The target was uS19, a bacterial protein of the small ribosomal subunit. Its binding site combined parts of helices, strands and loops, and presented lysines and arginines alongside aromatic and small polar residues.

Target sequence: MSRSSKKGPYIEPSLMKKVQAMKAADKKKPIKTWSRRSTIFPDFVGLNFEVHNGKSFVNVYVTEDMIGHKLGEFAQTRTFKQHTSNRKDLAK

The starting design was a minibinder of 86 residues that faced this site with strands 1, 4 and 5 and a loop.

Starting sequence: GLSNLKEVLEVEAFDADGNPLDLPVDAVFVDGRFVATVTVTDRQRRYLRRLARRGRDYLKIFMEVTDEDGNLREAEMTLPIKDVLQ

Computed backbone of the complex, before any changes:
Amino acid sequence: MSRSSKKGPYIEPSLMKKVQAMKAADKKKPIKTWSRRSTIFPDFVGLNFEVHNGKSFVNVYVTEDMIGHKLGEFAQTRTFKQHTSNRKDLAK
Amino acid sequence: GLSNLKEVLEVEAFDADGNPLDLPVDAVFVDGRFVATVTVTDRQRRYLRRLARRGRDYLKIFMEVTDEDGNLREAEMTLPIKDVLQ
């Protein structure tokens, strides 16, 4: 199946539930999530997320220009590598 | 600890160095343990084989789960790359 089997934008259902609950809350708190692959929907704009990057949670404030991107795009790993080594460091 | 888990709500895969993967991952809690399935393309299989040859032969799977009382919990497992590659 071409388009229909390629799946539309991915959204973790539990993340959407967290978003809806936060929008209804009297006080807004950052939404903690591992769902790096979830697409940023318009409902997310104006909310703070704590998105896991493999080691820790990174704060991500969602703005309108982020819609359509994946949450994980804004929670990069903190590894500062000059060159993506071919993992020769691992072979040591 | 995790013996009373009910369902997996969020799941994401990372390599042994903590780098995120662009891979669909699914996980379920059955018979007292997590079972994870990672879907890979041919390009991604090649990448995983390279990691395994270099001694980074597992993935880290991070999950958000509910227990039987409905409480949110965090869970982590390792998944041998050989099991992903079949």
């Amino acid at each position: 199946m071409s388009r229909s089997s390629k799946k539309g934008p991915y959204i973790e259902p539990s993340l959407m539930k967290k978003v809806q609950a936060m929008k209804a809350a009297d006080k807004k708190k950052p939404i903690k999530t591992w769902s790096r692959r979830s697409t940023i929907f318009p409902d997310f704009v104006g909310l703070n997320f704590e998105v896991h990057n493999g080691k820790s949670f990174v704060n991500v404030y969602v703005t309108e220009d982020m819609i359509g991107h994946k949450l994980g795009e804004f929670a990069q790993t903190r590894t500062f590598k000059q060159h993506t080594s071919n993992r020769k460091d691992l072979a040591k | 600890g995790l013996s009373n888990l009910k369902e997996v709500l969020e799941v994401e895969a990372f390599d042994a160095d903590g780098n995120p993967l662009d891979l669909p991952v699914d996980a379920v809690f059955v018979d007292g343990r997590f079972v994870a399935t990672v879907t890979v393309t041919d390009r991604q299989r090649r990448y995983l084989r390279r990691l395994a040859r270099r001694g980074r032969d597992y993935l880290k799977i991070f999950m958000e789960v509910t227990d039987e009382d409905g409480n949110l919990r965090e869970a982590e497992m390792t998944l041998p790359i050989k099991d992903v590659l079949q």

Each step applied one or more swaps to the parent, meaning the best design up to that point, and was judged against it. All structures and binding effects described here were computed, and none was measured.

The first step, E10N+E74I, replaced two binder glutamates. E10, on strand 1, formed a salt bridge with target K18 and hydrogen bonds to target T33 and the W34 backbone; E74, on strand 5, paired with target K32 and lay against W34. Predicted binding was reduced, and the variant could not be placed reliably on the target. Removing negative charges next to lysines was a plausible cause, but the two swaps could not be judged separately.

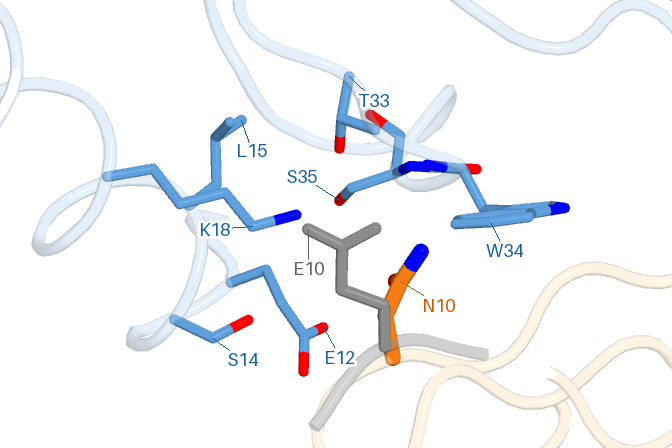
E10N overlaid on the parent's pose near target K18, T33 and W34, with the old side chain gray, the new one orange and target residues blue. The close-ups each come from a single predicted structure, whose polar contacts are dashed; only those that persist from model to model count as bonds in the text.

E10K changed only the glutamate that engaged target K18, T33 and W34. The calculation disfavored it and found no dependable binding arrangement. Lysine would probably repel target K18, and its charged amino group cannot accept hydrogen bonds as a carboxylate does.

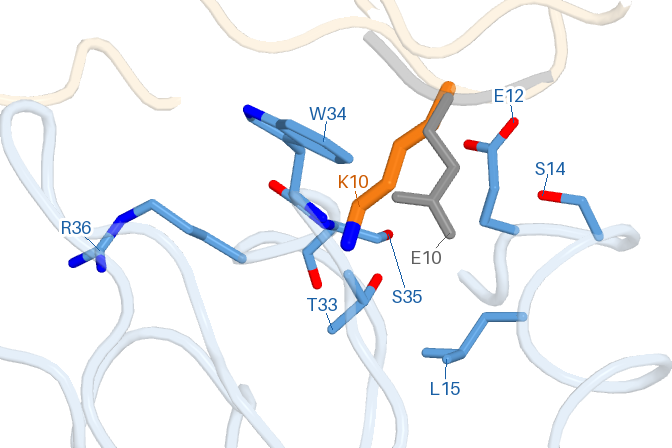
E10K overlaid on the parent's pose, with target S14, T33 and W34.

L23A shortened a binder loop residue whose backbone was hydrogen-bonded to target R37. Computed binding went up sharply, and the variant became the parent. A23 only grazed R37, but binder E10 now rested against target S14 and W34 and bonded to the S35 backbone. Meanwhile, binder L9 lost its backbone bond to target S14, binder E12 its salt bridge with target R37, and binder F62 its contact with target W34. The smaller side chain may have let the interface settle differently, although no single contact explained the gain.

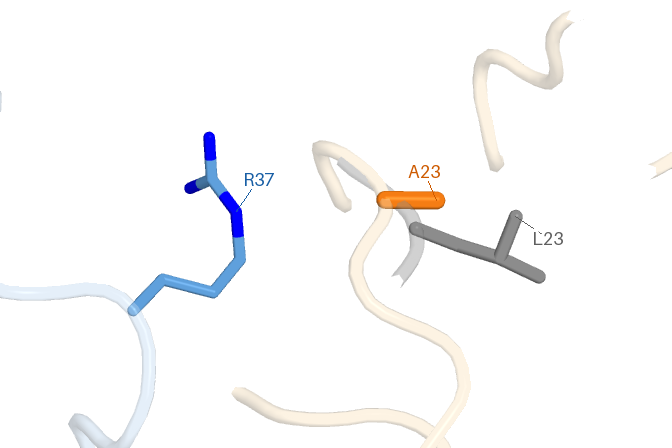
L23A in the binder loop, beside target R37.

On strand 4, E64D took a methylene group from the binder glutamate that paired with target K18 and leaned on W34. The result was a large predicted loss, with no well-defined complex. Since aspartate kept the charge, the likely problem was reach: the shorter side chain might not have extended along W34 to the lysine.

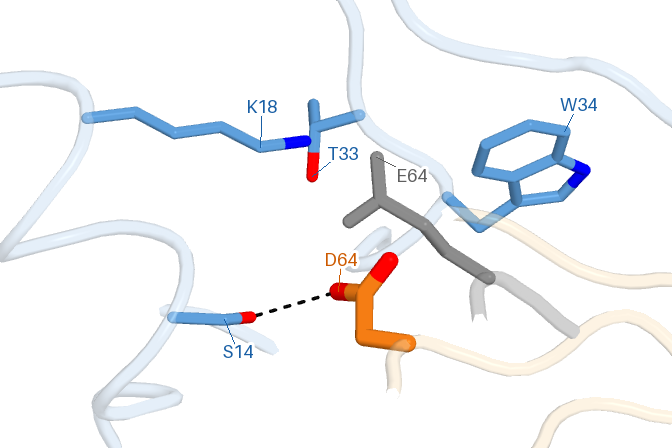
E64D with target S14, K18, T33 and W34.

E10Y+F14L altered two positions on strand 1. Binder E10 held a polar network involving target S14, K18, T33 and the backbone of W34 and S35, while binder F14 lay against target R36, N53 and G54. The pair was predicted to impair binding severely, and the binder's placement became uncertain. Tyrosine lacked the charge of glutamate and leucine the flat face of phenylalanine, so either could have contributed.

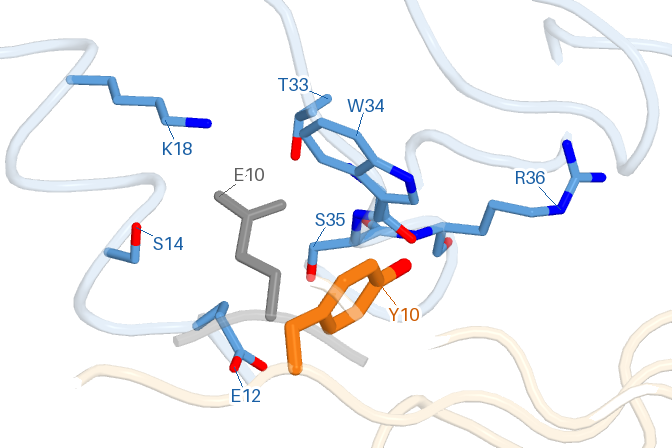
E10Y superimposed on the parent's pose, near target S14, K18 and W34.

E10L+F14L put leucine at both positions, replacing the carboxylate beside target K18 and the ring beside target R36. Predicted binding was greatly reduced, and no reliable complex emerged. A leucine side chain offers no hydrogen bonds, which probably mattered at position 10, though the accompanying F14L again prevented a clean assignment.

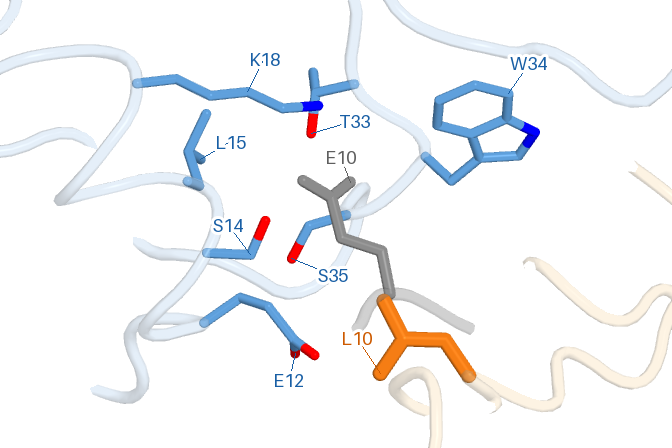
E10L superimposed on the parent's pose, near target S14, K18 and T33.

E10R placed a long, polar side chain where the binder's glutamate had met target K18 and the nearby backbone. It was strongly disfavored by the calculation, which gave no trustworthy placement. Arginine is positively charged and donates hydrogen bonds, so the outcome suggested that polarity alone was insufficient and that this position needed an acceptor, preferably a negative one.

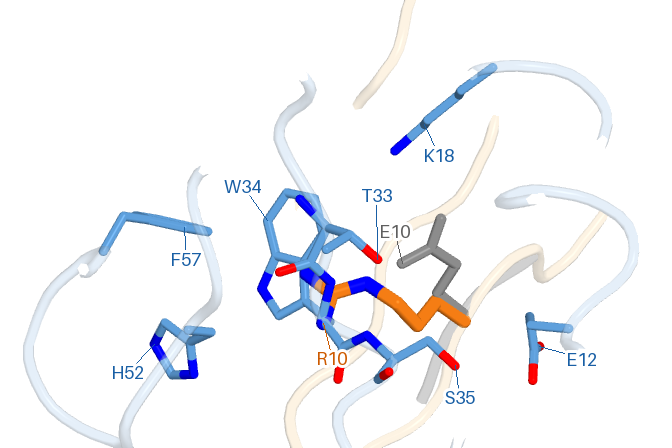
E10R laid onto the parent's pose, with target K18, W34, H52 and F57.

E10F exchanged the same glutamate, with its bonds to target S14, K18 and T33, for an aromatic ring. Computed binding went down steeply, leaving the complex poorly defined. Any packing the ring might have offered near target W34 apparently could not replace the polar network.

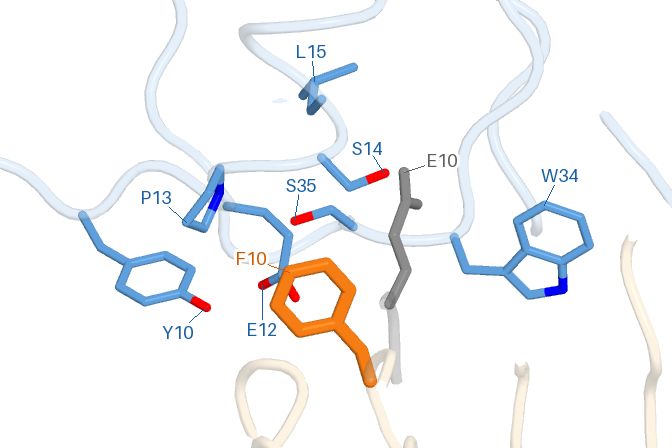
E10F laid onto the parent's pose, with target S14, L15, W34 and S35.

T66L changed a residue on binder strand 4 that had no persistent contact with the target. Predicted binding was improved, and the swap was carried forward. L66 made no lasting contact either; binder E10 lost its packing against target W34 and its bond to the S35 backbone, and binder P20 lost contact with target R36. These changes did not explain the gain. An effect on the binder's own packing was one possibility.

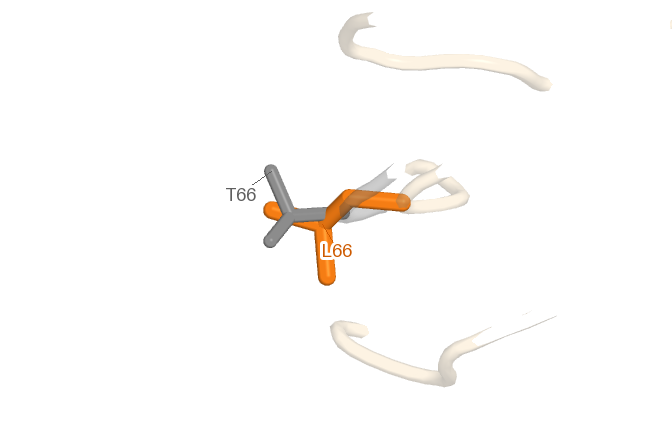
T66L on the binder, with no target residue near enough to be drawn.

E64F introduced a ring in place of the binder glutamate that formed a salt bridge with target K18 and touched W34. A large predicted loss followed, and the variant had no convincing position on the target. Phenylalanine can stack with tryptophan, but here it may have been too bulky, and it offered K18 no hydrogen-bond partner.

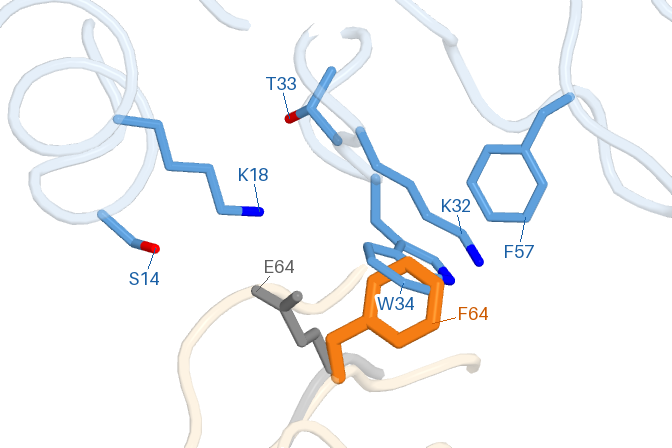
E64F overlaid on the parent's pose, near target K18, K32 and W34.

E10Y+D22Q combined a strand swap with a loop swap. Binder E10 still bonded to target S14, K18, T33 and the W34 backbone, and binder D22 formed salt bridges with target R37 and K70. The calculation strongly disfavored the combination and could not settle on a bound arrangement. Removing acids from two basic patches was the likely cause, with the share of each unresolved.

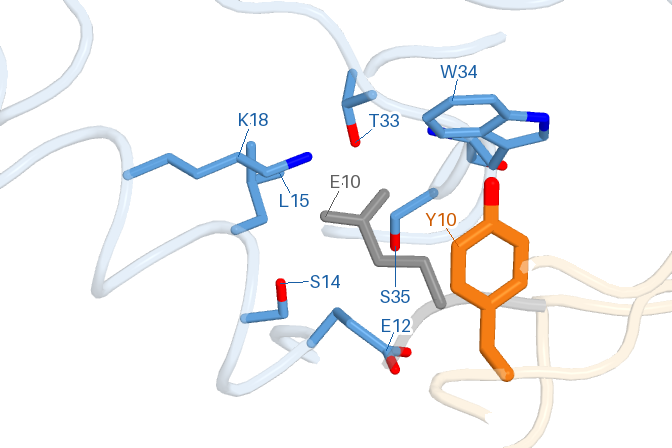
E10Y overlaid on the parent's pose, with target S14, K18, T33 and W34.

P20W enlarged a binder loop residue that touched only target T77. This swap was predicted to improve binding and joined the parent. W20 lay against target R36, R37, K70 and G72 instead. The broad indole ring probably suited this patch because arginine and lysine have long hydrocarbon segments to pack against, and their positive ends can interact favorably with an aromatic face.

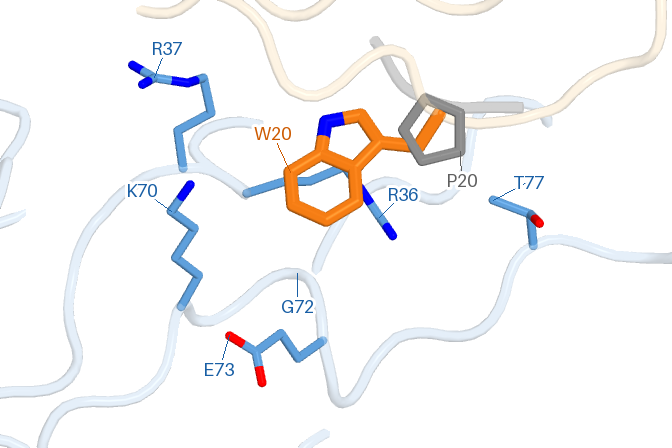
P20W among target R36, R37, K70, G72 and T77.

D22W placed another tryptophan in that loop, replacing the aspartate that paired with target R37 and K70 and also rested against K70. Computed binding went down by a wide margin, and no dependable complex was obtained. Although positions 20 and 22 faced some of the same residues, position 22 seemed to need a negative charge, a compact side chain or both.

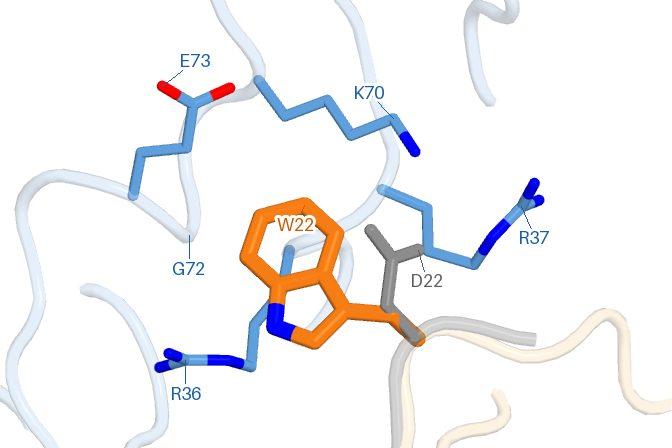
D22W superimposed on the parent's pose, beside target R36, R37 and K70.

E12L replaced a glutamate on binder strand 1 that lay along target R36 and R37 and hydrogen-bonded to their backbone. Predicted binding was much reduced, and the binding geometry became uncertain. Leucine could supply packing but no side-chain acceptor, so it would probably have left those backbone groups without a partner.

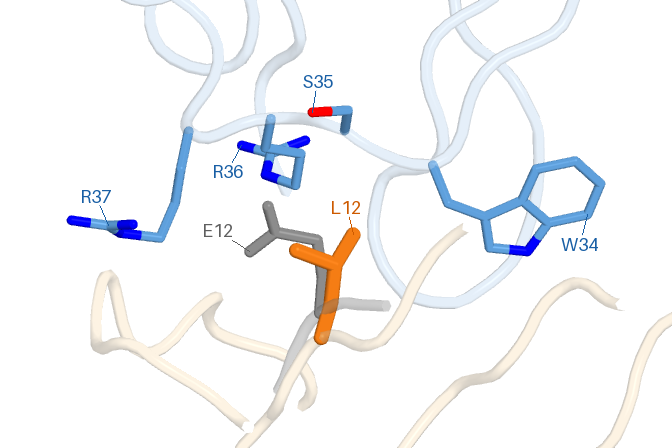
Binder E12L superimposed on the parent's pose, beside target S35, R36 and R37.

E74L changed the strand 5 glutamate that paired with target K32 and touched W34. It was predicted to impair binding greatly. L74 still lay against W34, and binder E10 gained contact with target S35, but the K32 salt bridge was gone. The lost charge or a poor fit of the branched side chain may have mattered in this parent; the contacts alone did not account for so large an effect.

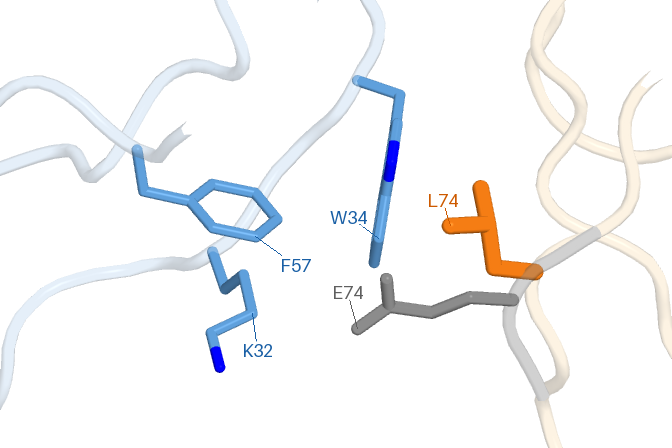
E74L with target K32, W34 and F57.

F62S exchanged a ring on binder strand 4, seated against target H52 and G54, for a small polar group. The predicted loss was large, and the binder could no longer be positioned with confidence. Glycine leaves the backbone open to close packing by a ring, and serine was probably too small to cover that surface.

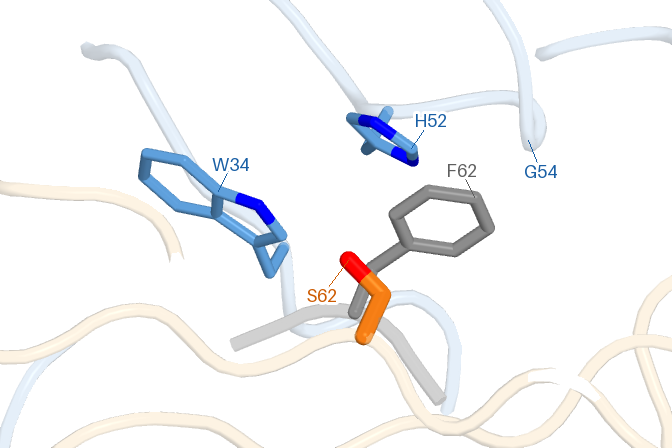
F62S laid onto the parent's pose, near target W34, H52 and G54.

V11A+E64Q trimmed a strand 1 valine that had no sustained target contact and neutralized the glutamate beside target K18 and W34. The calculation favored the pair, and both swaps entered the parent. Q64 kept the W34 contact and formed a hydrogen bond to K18 in place of the salt bridge. A11 made no regular target contact, and binder E10 lost its packing against target T33. Neither swap could be credited alone, but comparison with E64D and E64F suggested that length and a polar tip mattered more than charge at position 64.

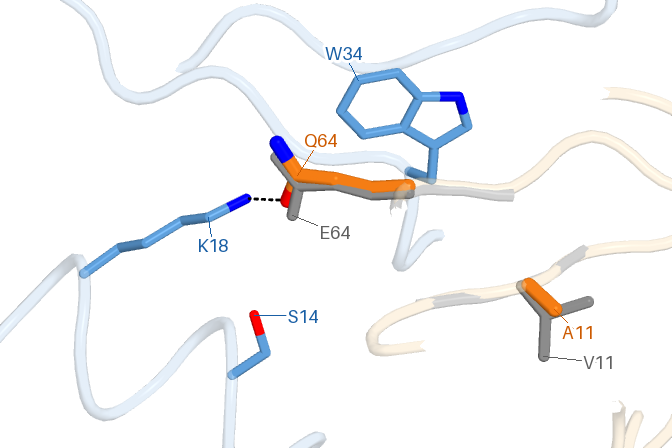
V11A+E64Q, shown with target S14, K18 and W34.

E74A cut back the binder glutamate that still paired with target K32 and lay on W34. Predicted binding was essentially unchanged, and the parent was retained. A74 kept contact with W34, so the salt bridge appeared dispensable here. The contrast with E74L could have reflected either side-chain shape or the intervening V11A+E64Q, because the two swaps were made in different parents.

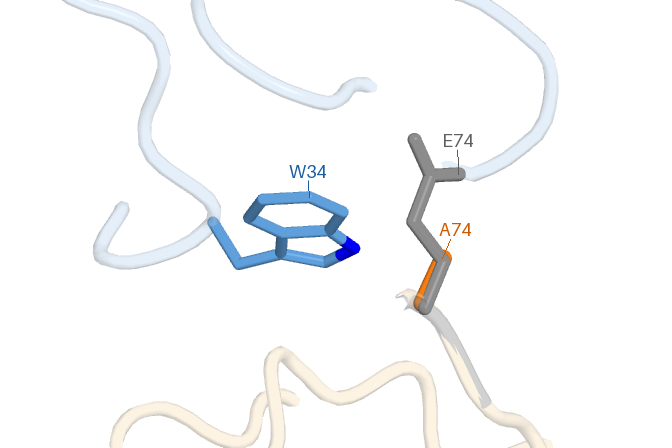
E74A beside target W34, with the parent laid onto the variant's pose.

F14Y+E74P added a hydroxyl to the binder ring that touched target R36, N53, G54 and T77, and put proline in place of the glutamate by target K32 and W34. Computed binding stayed about level, so neither swap was kept. Y14 preserved the ring's contacts and bonded to the backbone of target H52 and G54. P74 touched W34 without pairing with K32, and the backbone of binder M63 gained a hydrogen bond to target W34. The new bonds may only have repaid the cost of displacing water, or the two swaps may have offset each other.

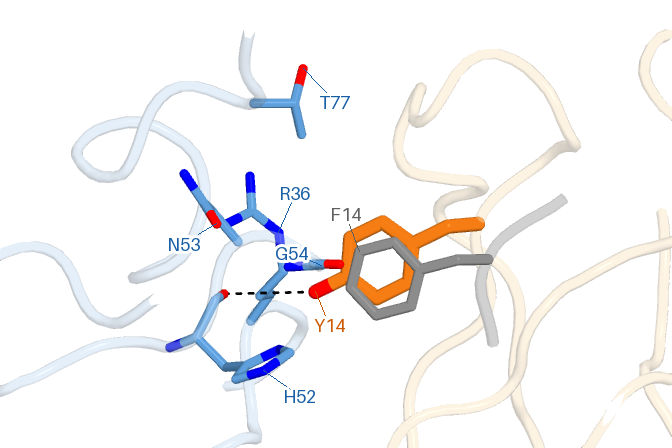
F14Y among target R36, H52, N53, G54 and T77.

The best design overall therefore carried V11A+P20W+L23A+E64Q+T66L. Its predicted binding was greatly improved over the start, and its interface was modelled with confidence.

Final sequence: GLSNLKEVLEAEAFDADGNWLDAPVDAVFVDGRFVATVTVTDRQRRYLRRLARRGRDYLKIFMQVLDEDGNLREAEMTLPIKDVLQ

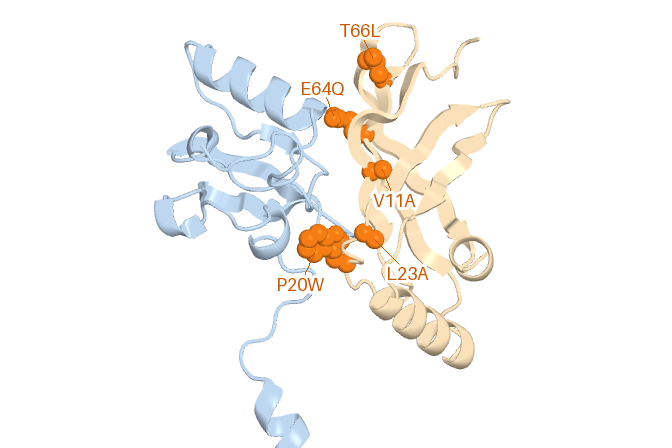
The whole final complex, with the target pale blue, the binder pale orange and the side chains that differ from the start as orange spheres.

Taken together, the predictions favored a binder that met this basic site with well-placed acids and aromatic rings. The preferred acids were E10, facing target S14, K18, T33 and the W34 backbone; binder E12, facing the backbone of target R36 and R37; and D22, facing target R37 and K70. The preferred rings were F62 against target H52 and G54, W20 against target R36, R37, K70 and G72, and phenylalanine, or possibly tyrosine, at position 14. Position 64 suited a polar side chain long enough to lie on target W34 and reach K18. Alanine at 23 and leucine at 66 were also favored, despite little or no direct contact.

The calculation disfavored positive or hydrophobic residues at binder position 10, leucine at 12, tryptophan at 22, serine at 62, and aspartate or phenylalanine at 64. Position 74 tolerated the loss of its charge in the final parent, although leucine there had brought a large predicted loss in an earlier one.